Minibinder design against a mitochondrial import inner membrane translocase subunit

Target sequence: MSALTSESLTDKEKSEFMQQIKQEFAIASAQEMLSKMSEKCFKKCVVRPGTSLDSSEQKCVAMCMDRYMDAFNLVSKTYSARIQREHNRM

Starting binder: DDDDDDDRRRSLRKLLEIVKPFVVRLFKLLLGDDDDDDDDDDEEQEALAEKEAKKFIAEFQEKRKESRQ

Folding the sequences together gives this model.
Amino acid sequence: MSALTSESLTDKEKSEFMQQIKQEFAIASAQEMLSKMSEKCFKKCVVRPGTSLDSSEQKCVAMCMDRYMDAFNLVSKTYSARIQREHNRM
Amino acid sequence: DDDDDDDRRRSLRKLLEIVKPFVVRLFKLLLGDDDDDDDDDDEEQEALAEKEAKKFIAEFQEKRKESRQ
């Protein structure tokens, strides 16, 4: 049974292929952003090496990632969140 | 020794719970809003987000060891 001809893709197969390409692009972009967050947030949030992360460090990482997400939103989408980002930066 | 590993596993799991929704939201921004919303594909997207969150946590652990020096 011939399983596959690349010229006769159904609409469902085309949609799945386009989603896969979008996912690969999103993964690469996320990896880059996560790498930057890892470097910056570690210097800010990791105070005591050698132990597990406590709640304070976990909160610090979460807030640090939130700031990076806010910057990314400004670039990729007009998300008109009012002036709240200035308060969260503290 | 096993107690230290259990504490690390518990802390890594908590960190994963914090990072995973963040990565999911990042994927939604990069892929665009899906108005169609049928969520059958959510399991694949969530698995990808979990994979990237675990990678982030592994890098976090590596940088934490380097900071000890």
């Amino acid at each position: 049974m011939s399983a596959l001809t690349s010229e006769s893709l159904t609409d469902k197969e085309k949609s799945e292929f386009m989603q896969q390409i979008k996912q690969e692009f999103a993964i690469a972009s996320a990896q880059e952003m996560l790498s930057k967050m890892s470097e910056k947030c570690f210097k800010k949030c990791v105070v005591r090496p050698g132990t597990s992360l406590d709640s304070s460090e976990q909160k610090c990482v979460a807030m640090c990632m939130d700031r990076y997400m806010d910057a990314f939103n400004l670039v990729s989408k007009t998300y008109s969140a009012r002036i709240q980002r200035e308060h969260n930066r503290m | 020794d096993d107690d230290d590993d259990d504490d690390r596993r518990r802390s890594l799991r908590k960190l994963l719970e914090i990072v995973k929704p963040f990565v999911v939201r990042l994927f939604k921004l990069l892929l665009g809003d899906d108005d169609d919303d049928d969520d059958d594909d959510d399991e694949e997207q969530e698995a990808l987000a979990e994979k990237e969150a675990k990678k982030f946590i592994a890098e976090f652990q590596e940088k934490r060891k380097e900071s000890r020096q």

All structures and outcomes described here were predicted by a model, and none was measured in an experiment.

The first candidate made the swap E52K in the starting binder's second helix, where E52 had hydrogen-bonded to the target's Q31. It was predicted to weaken binding, and the starting design remained the parent, the best design so far. The model could not place the candidate confidently. A positive charge may have suited this spot poorly, but no new contacts were available to confirm that.

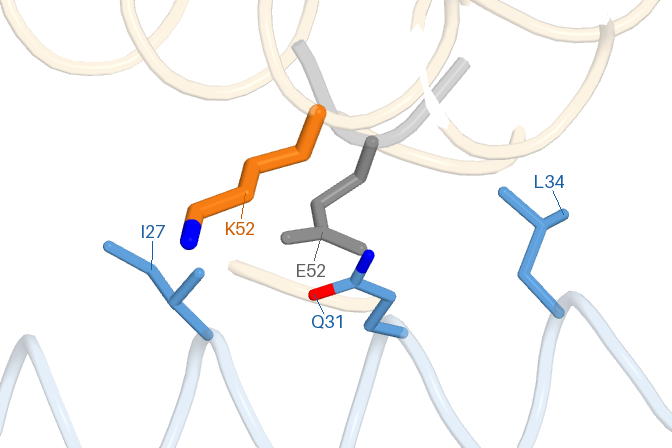
E52K beside target I27, Q31 and L34, with the old side chain in gray, the new one in orange and target residues in blue. These views use one predicted model apiece and draw its polar contacts as dashes; the discussion ignores those that don't recur across predictions.

D7E+R25Q+L30I+R64L came next. D7 had grazed target S52, R25 had rested on M69, and L30 on A26, S29 and F72. Binder R64 had hydrogen-bonded to the backbone of target T51 and S52 and formed a salt bridge with E57. The calculation disfavored the set, and it was dropped. With no reliable pose, the loss could not be traced to any one swap.

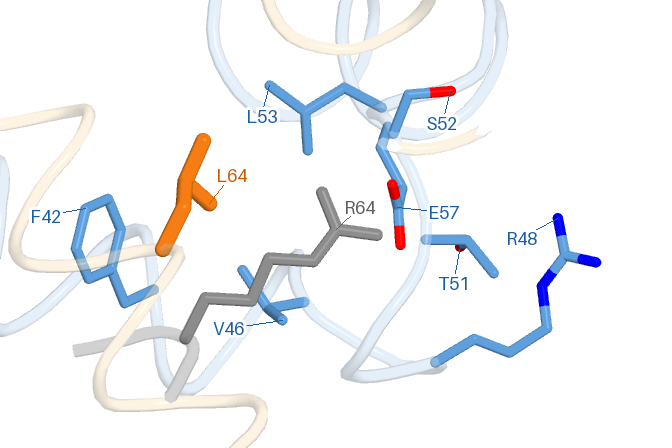
R64L laid onto the parent's pose, with target F42, T51, S52, L53 and E57.

V19S+E52L replaced the first-helix valine lying against target M65 and the glutamate bonded to target Q31. By the model, this candidate was less likely to bind, so the parent stayed. Its position on the target was uncertain. A small, polar serine would probably cover methionine poorly, although the two swaps were not separated here.

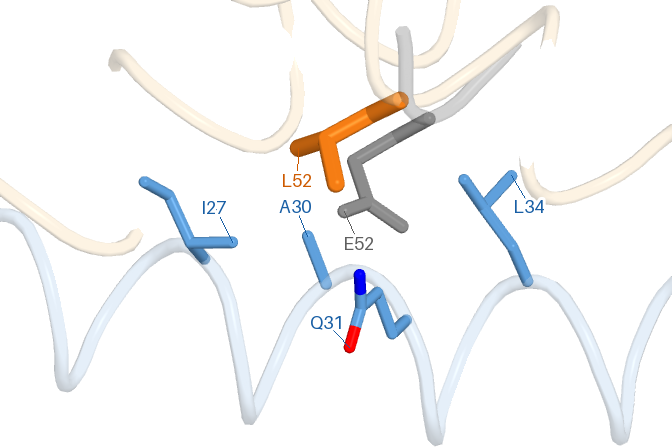
E52L near target I27, A30, Q31 and L34.

In F27I+Q61R, the binder's F27 had covered target A26, I27 and A30, while Q61 had no lasting contact. Predicted affinity hardly moved, and neither swap was kept. The isoleucine only brushed target A30 and the arginine found no partner, suggesting that the ring's wider coverage contributed little.

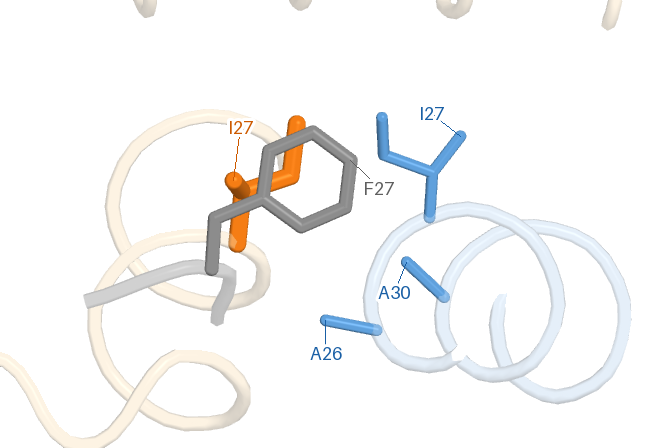
F27I facing target A26, I27 and A30.

I18F+R25M+L30Y+K63D altered both helices. I18 had touched target Q58 and A62, R25 had touched M69, L30 had touched A26, S29 and F72, and K63 had touched F42. The combination was expected to hurt and was discarded. No trustworthy complex emerged. Crowding by the new rings or the charge reversal at binder position 63 could have been responsible, but neither was isolated.

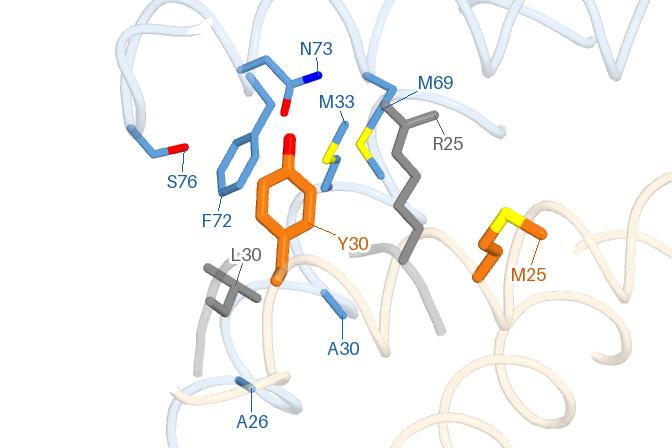
L30Y and R25M laid onto the parent's pose, with target A26, A30, M33, M69 and F72.

F56V+F60I shrank two aromatic residues in the second helix. F56 had packed against target L34, S38 and M65, and F60 against F42, V46, L53 and V61. The calculation rated the candidate about level with the parent, which was retained. Of the old partners, V56 kept only target L34, while I60 met S38 and F42. Elsewhere, binder L15 reached target F42 and binder L26 reached target L34, so repacking may have offset the lost bulk.

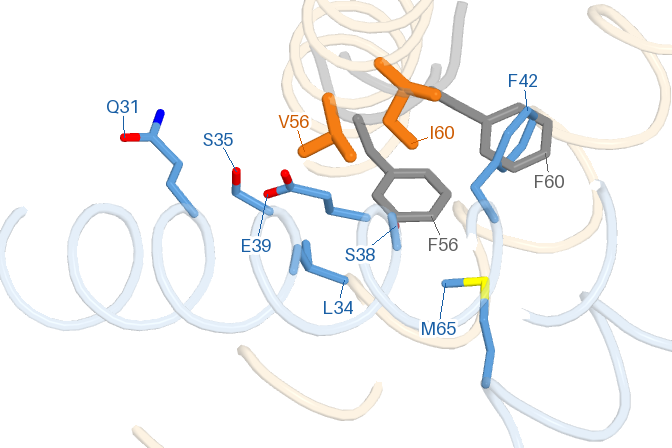
F60I and F56V with target L34, S38, F42 and M65.

L29Y enlarged a first-helix leucine that had leaned on target M69 and F72. Predicted binding was essentially unchanged, and the leucine stayed. The tyrosine lay against target S76 and K77 instead, apparently trading one patch for another of similar value.

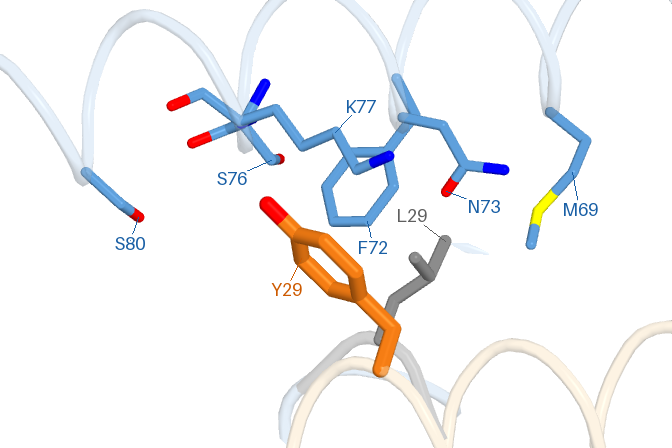
L29Y among target M69, F72, S76 and K77.

F22R put a charge in the first helix, where phenylalanine had lain across target M65, D66 and M69. The swap was predicted to strengthen binding, and this candidate became the parent. R22 kept those partners, formed a salt bridge with D66 and hydrogen-bonded to the backbone of target A62. Binder L26 and L30 also gained contacts with target L34 and M33, respectively. Arginine probably suited this mixed surface because its carbon chain could cover the methionines while its charged tip paired with the aspartate.

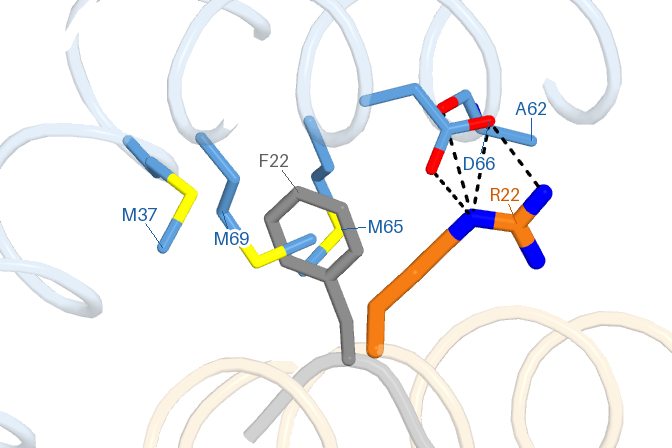
F22R with target A62, M65, D66 and M69.

R22I+R25S replaced neighboring arginines that both rested on target M69. In this parent, R22 paired with target D66 and R25 with target D70. Predicted affinity fell, and both arginines were retained. I22 still packed against M65 and M69, but S25 scarcely reached M69, and both salt bridges were gone. Leaving the acidic patch unpaired was the likely cost, though each swap's share was unknown.

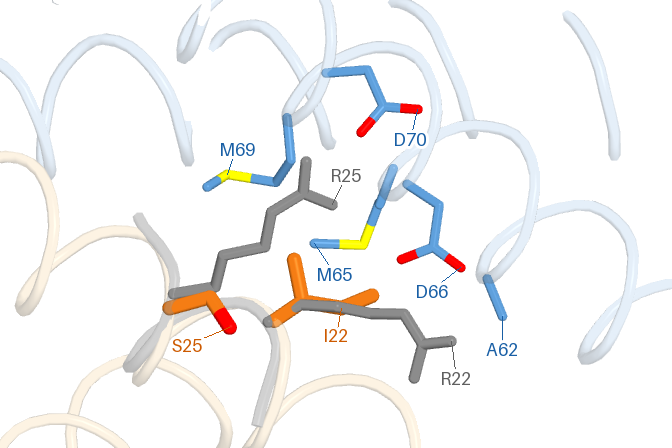
R22I and R25S opposite target M65, D66, M69 and D70.

R8L+E59R+F60I+R64V mainly changed the second helix. R8 had skimmed target T51 and S52, and E59 had skimmed S35 and S38. F60 had spread across a patch including target F42, V46, L53 and V61, while R64 had hydrogen-bonded to the target's loop backbone from G50 to S52. The calculation favored the set, and all four swaps were carried forward.

L8 stayed in light contact with the loop, and R59 settled against target S35 and S38. I60 packed against target S38 and F42, and V64 against F42 and P49. Binder L15 gained target Q58 and V61, while I18 loosened. Compact hydrophobic side chains around F42 may have let the helices seat better, but no single swap could be credited.

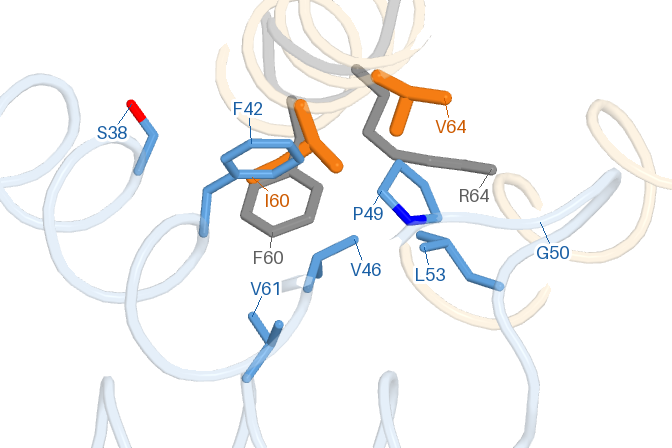
F60I and R64V around target S38, F42, P49 and L53.

F56Y+K63Y introduced two tyrosines. F56 had sat among target L34, M37, S38, V61 and M65, and K63 had lain along E39 and F42. This candidate was much less likely to bind, by the model, and was set aside. Y56 held only L34 and S38, Y63 touched F42 and P49, and binder L26 lost target M69. A hydroxyl may have fitted badly in the largely hydrophobic site at binder position 56, although losing the lysine near target E39 could also have mattered.

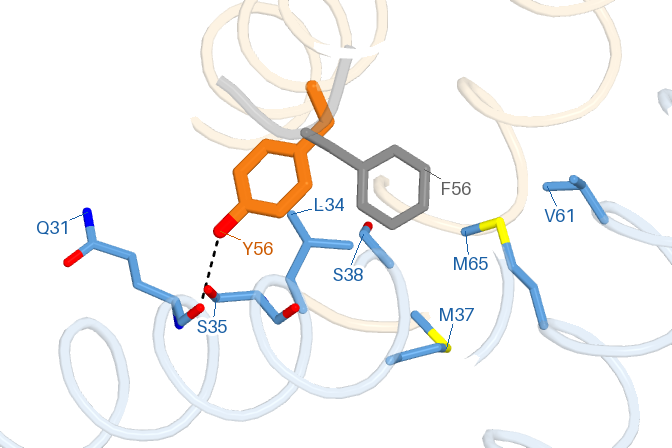
F56Y with target L34, M37, S38, V61 and M65.

D4S+R22G+R25M+R68N changed an aspartate that had brushed target T51, the arginines paired with target D66 and D70, and an arginine bonded to the backbone of target G50. Predicted affinity fell sharply, leaving the parent in place. The model found no convincing pose. Removing both salt bridges was a plausible cause, and glycine could also have destabilized the first helix.

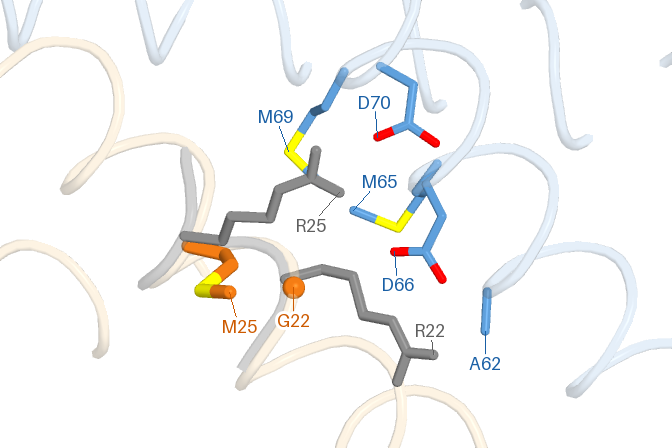
R22G and R25M laid onto the parent's pose, with target M65, D66, M69 and D70.

I18Y replaced a residue that by now only grazed target Q58 and A62. It was expected neither to help nor to hurt, and was not adopted. Y18 packed against target Q58, K59 and A62, and binder R22 regained A62. The added contacts did not explain the flat result.

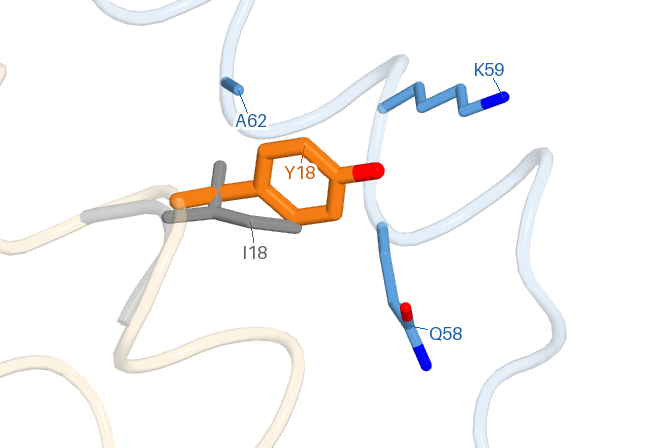
I18Y beside target Q58, K59 and A62.

L29M+D41L changed a leucine that in this parent touched target N73, along with an aspartate in the binder's loop that had no steady partner. The pair was expected to help, and the candidate became the parent. M29 lay against target M69 and F72, while L41 made no lasting contact. Flexible methionine may have reached this hydrophobic patch more easily, but an indirect effect of the loop swap could not be excluded.

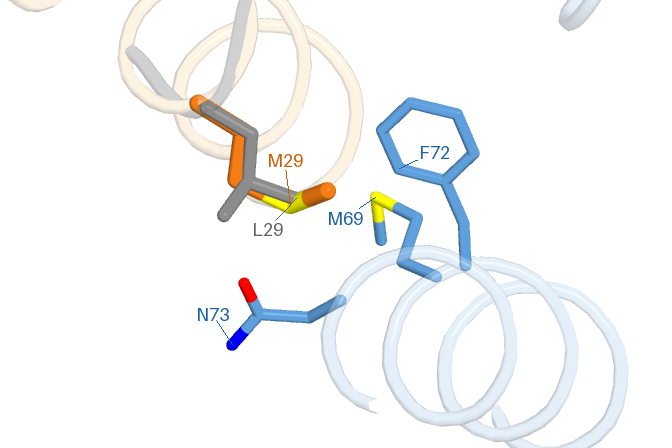
L29M with target M69, F72 and N73.

In D1S+D7E+L48I+S67A, D1 had been free of the target and D7 had brushed its T51 and S52. In the second helix, L48 had touched target I27, and S67 had touched target P49. Predicted affinity rose, and all four swaps were kept. Each position retained its partners, and binder Q45 gained a hydrogen bond to target Q23. Alanine favors helices and suits a nonpolar proline neighbor, which may have helped, but such similar contacts left the gain largely unexplained.

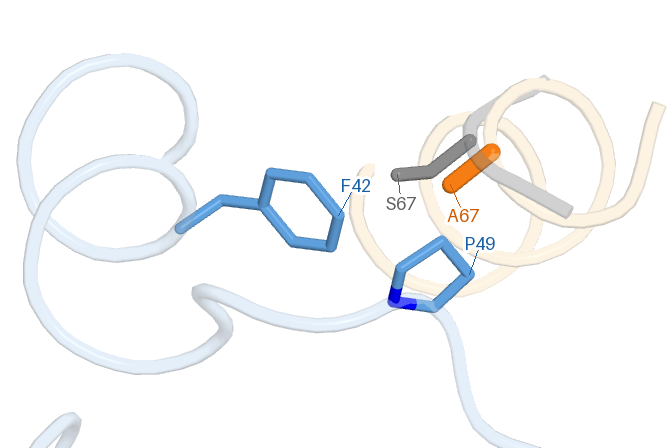
S67A near target F42 and P49.

E52L was then tried alone, replacing the glutamate that still hydrogen-bonded to target Q31. The model found it about as likely to bind as the parent, so E52 stayed. Leucine packed against Q31 without the hydrogen bond, suggesting that the bond was dispensable. This also pointed toward V19S as the trouble in the earlier pair, although the parent had since changed.

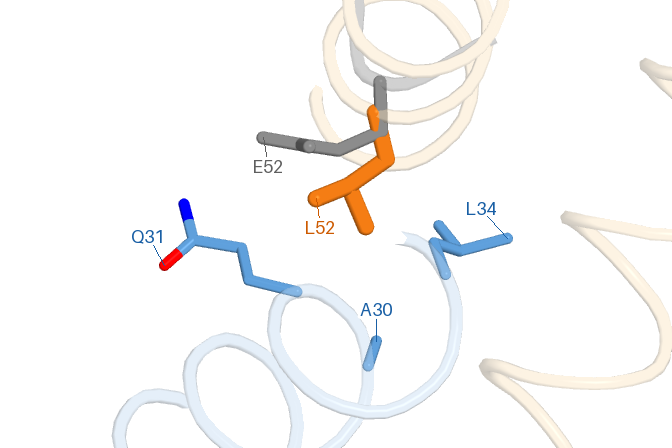
E52L alongside target A30, Q31 and L34.

K20I changed a first-helix lysine with no steady contact on the target. The calculation showed no real preference, and the parent was unchanged. Isoleucine made no lasting contact either, as would be expected for a position outside the interface.

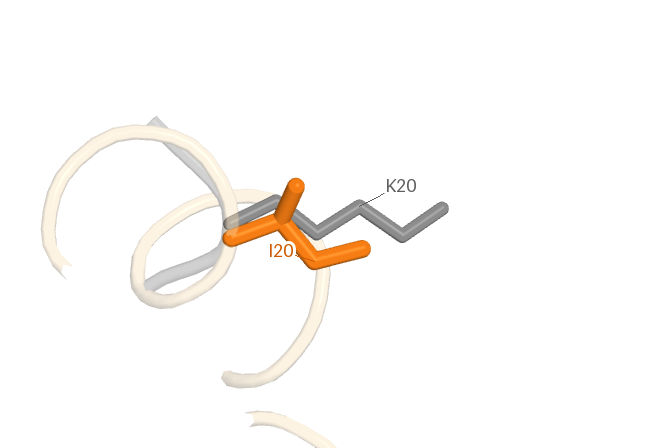
K20I, with no target residue close enough to be drawn.

F27L+E46K replaced the ring resting on target I27 and A30 and a second-helix glutamate with no regular partner. Predicted affinity held roughly steady, and neither swap was taken up. L27 only skimmed target A30, and K46 found no partner. As with isoleucine earlier, a smaller hydrophobic residue seemed adequate at binder position 27.

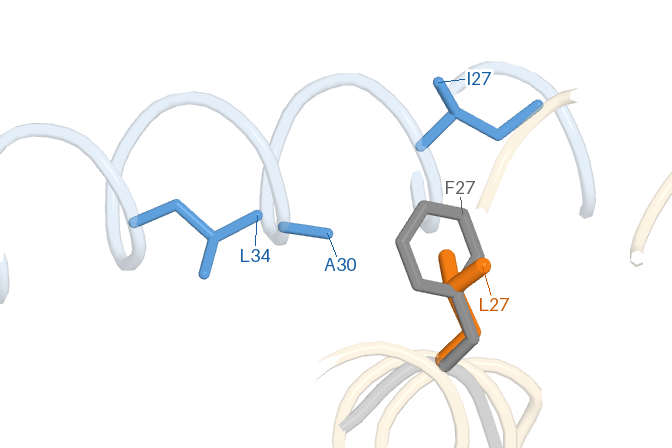
F27L facing target I27, A30 and L34.

The best design overall was the parent produced by D1S+D7E+L48I+S67A, which also carried F22R, R8L+E59R+F60I+R64V and L29M+D41L. It was predicted to bind far more strongly than the starting design, and its interface was modelled with confidence.

Final binder: SDDDDDELRRSLRKLLEIVKPRVVRLFKMLLGDDDDDDDDLDEEQEAIAEKEAKKFIARIQEKVKEARQ

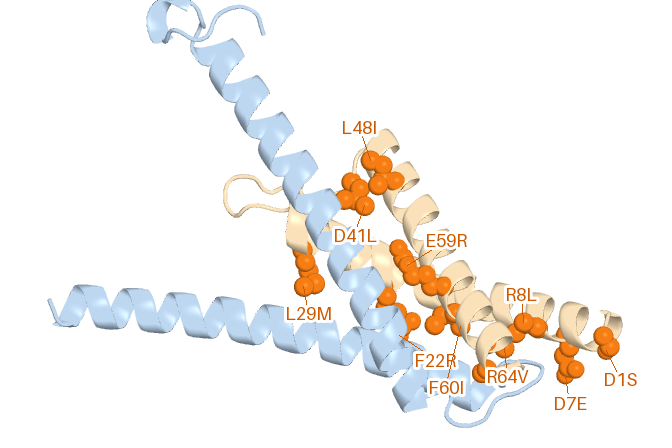
The whole final complex, with the target in pale blue, the binder in pale orange and side chains that differ from the start as orange spheres.

The predictions favored two helices covering the target's hydrophobic surface, with positive charge beside its acidic patch. The clearest preference was arginine at binder position 22, covering target M65 and M69 while pairing with D66. Binder R25 extended the pairing to target D70, and every candidate that replaced it was disfavored, though always with other swaps present. Binder L15, V19, V23, L26, L30 and F56 supplied nonpolar packing along target A30, M33, L34, M37, V61 and M65. Compact I60, V64 and A67 against target F42 and P49, R59 against target S35 and S38, and M29 against target M69 and F72 all arrived in favored combinations.

The calculation disfavored lysine at binder position 52, and disfavored combinations that removed the arginines at 22 and 25, put serine at 19, changed L30, or placed tyrosines at 56 and 63. Tyrosine at binder position 18 or 29, a smaller hydrophobic residue at 27 and leucine at 52 were tolerated but brought no predicted gain.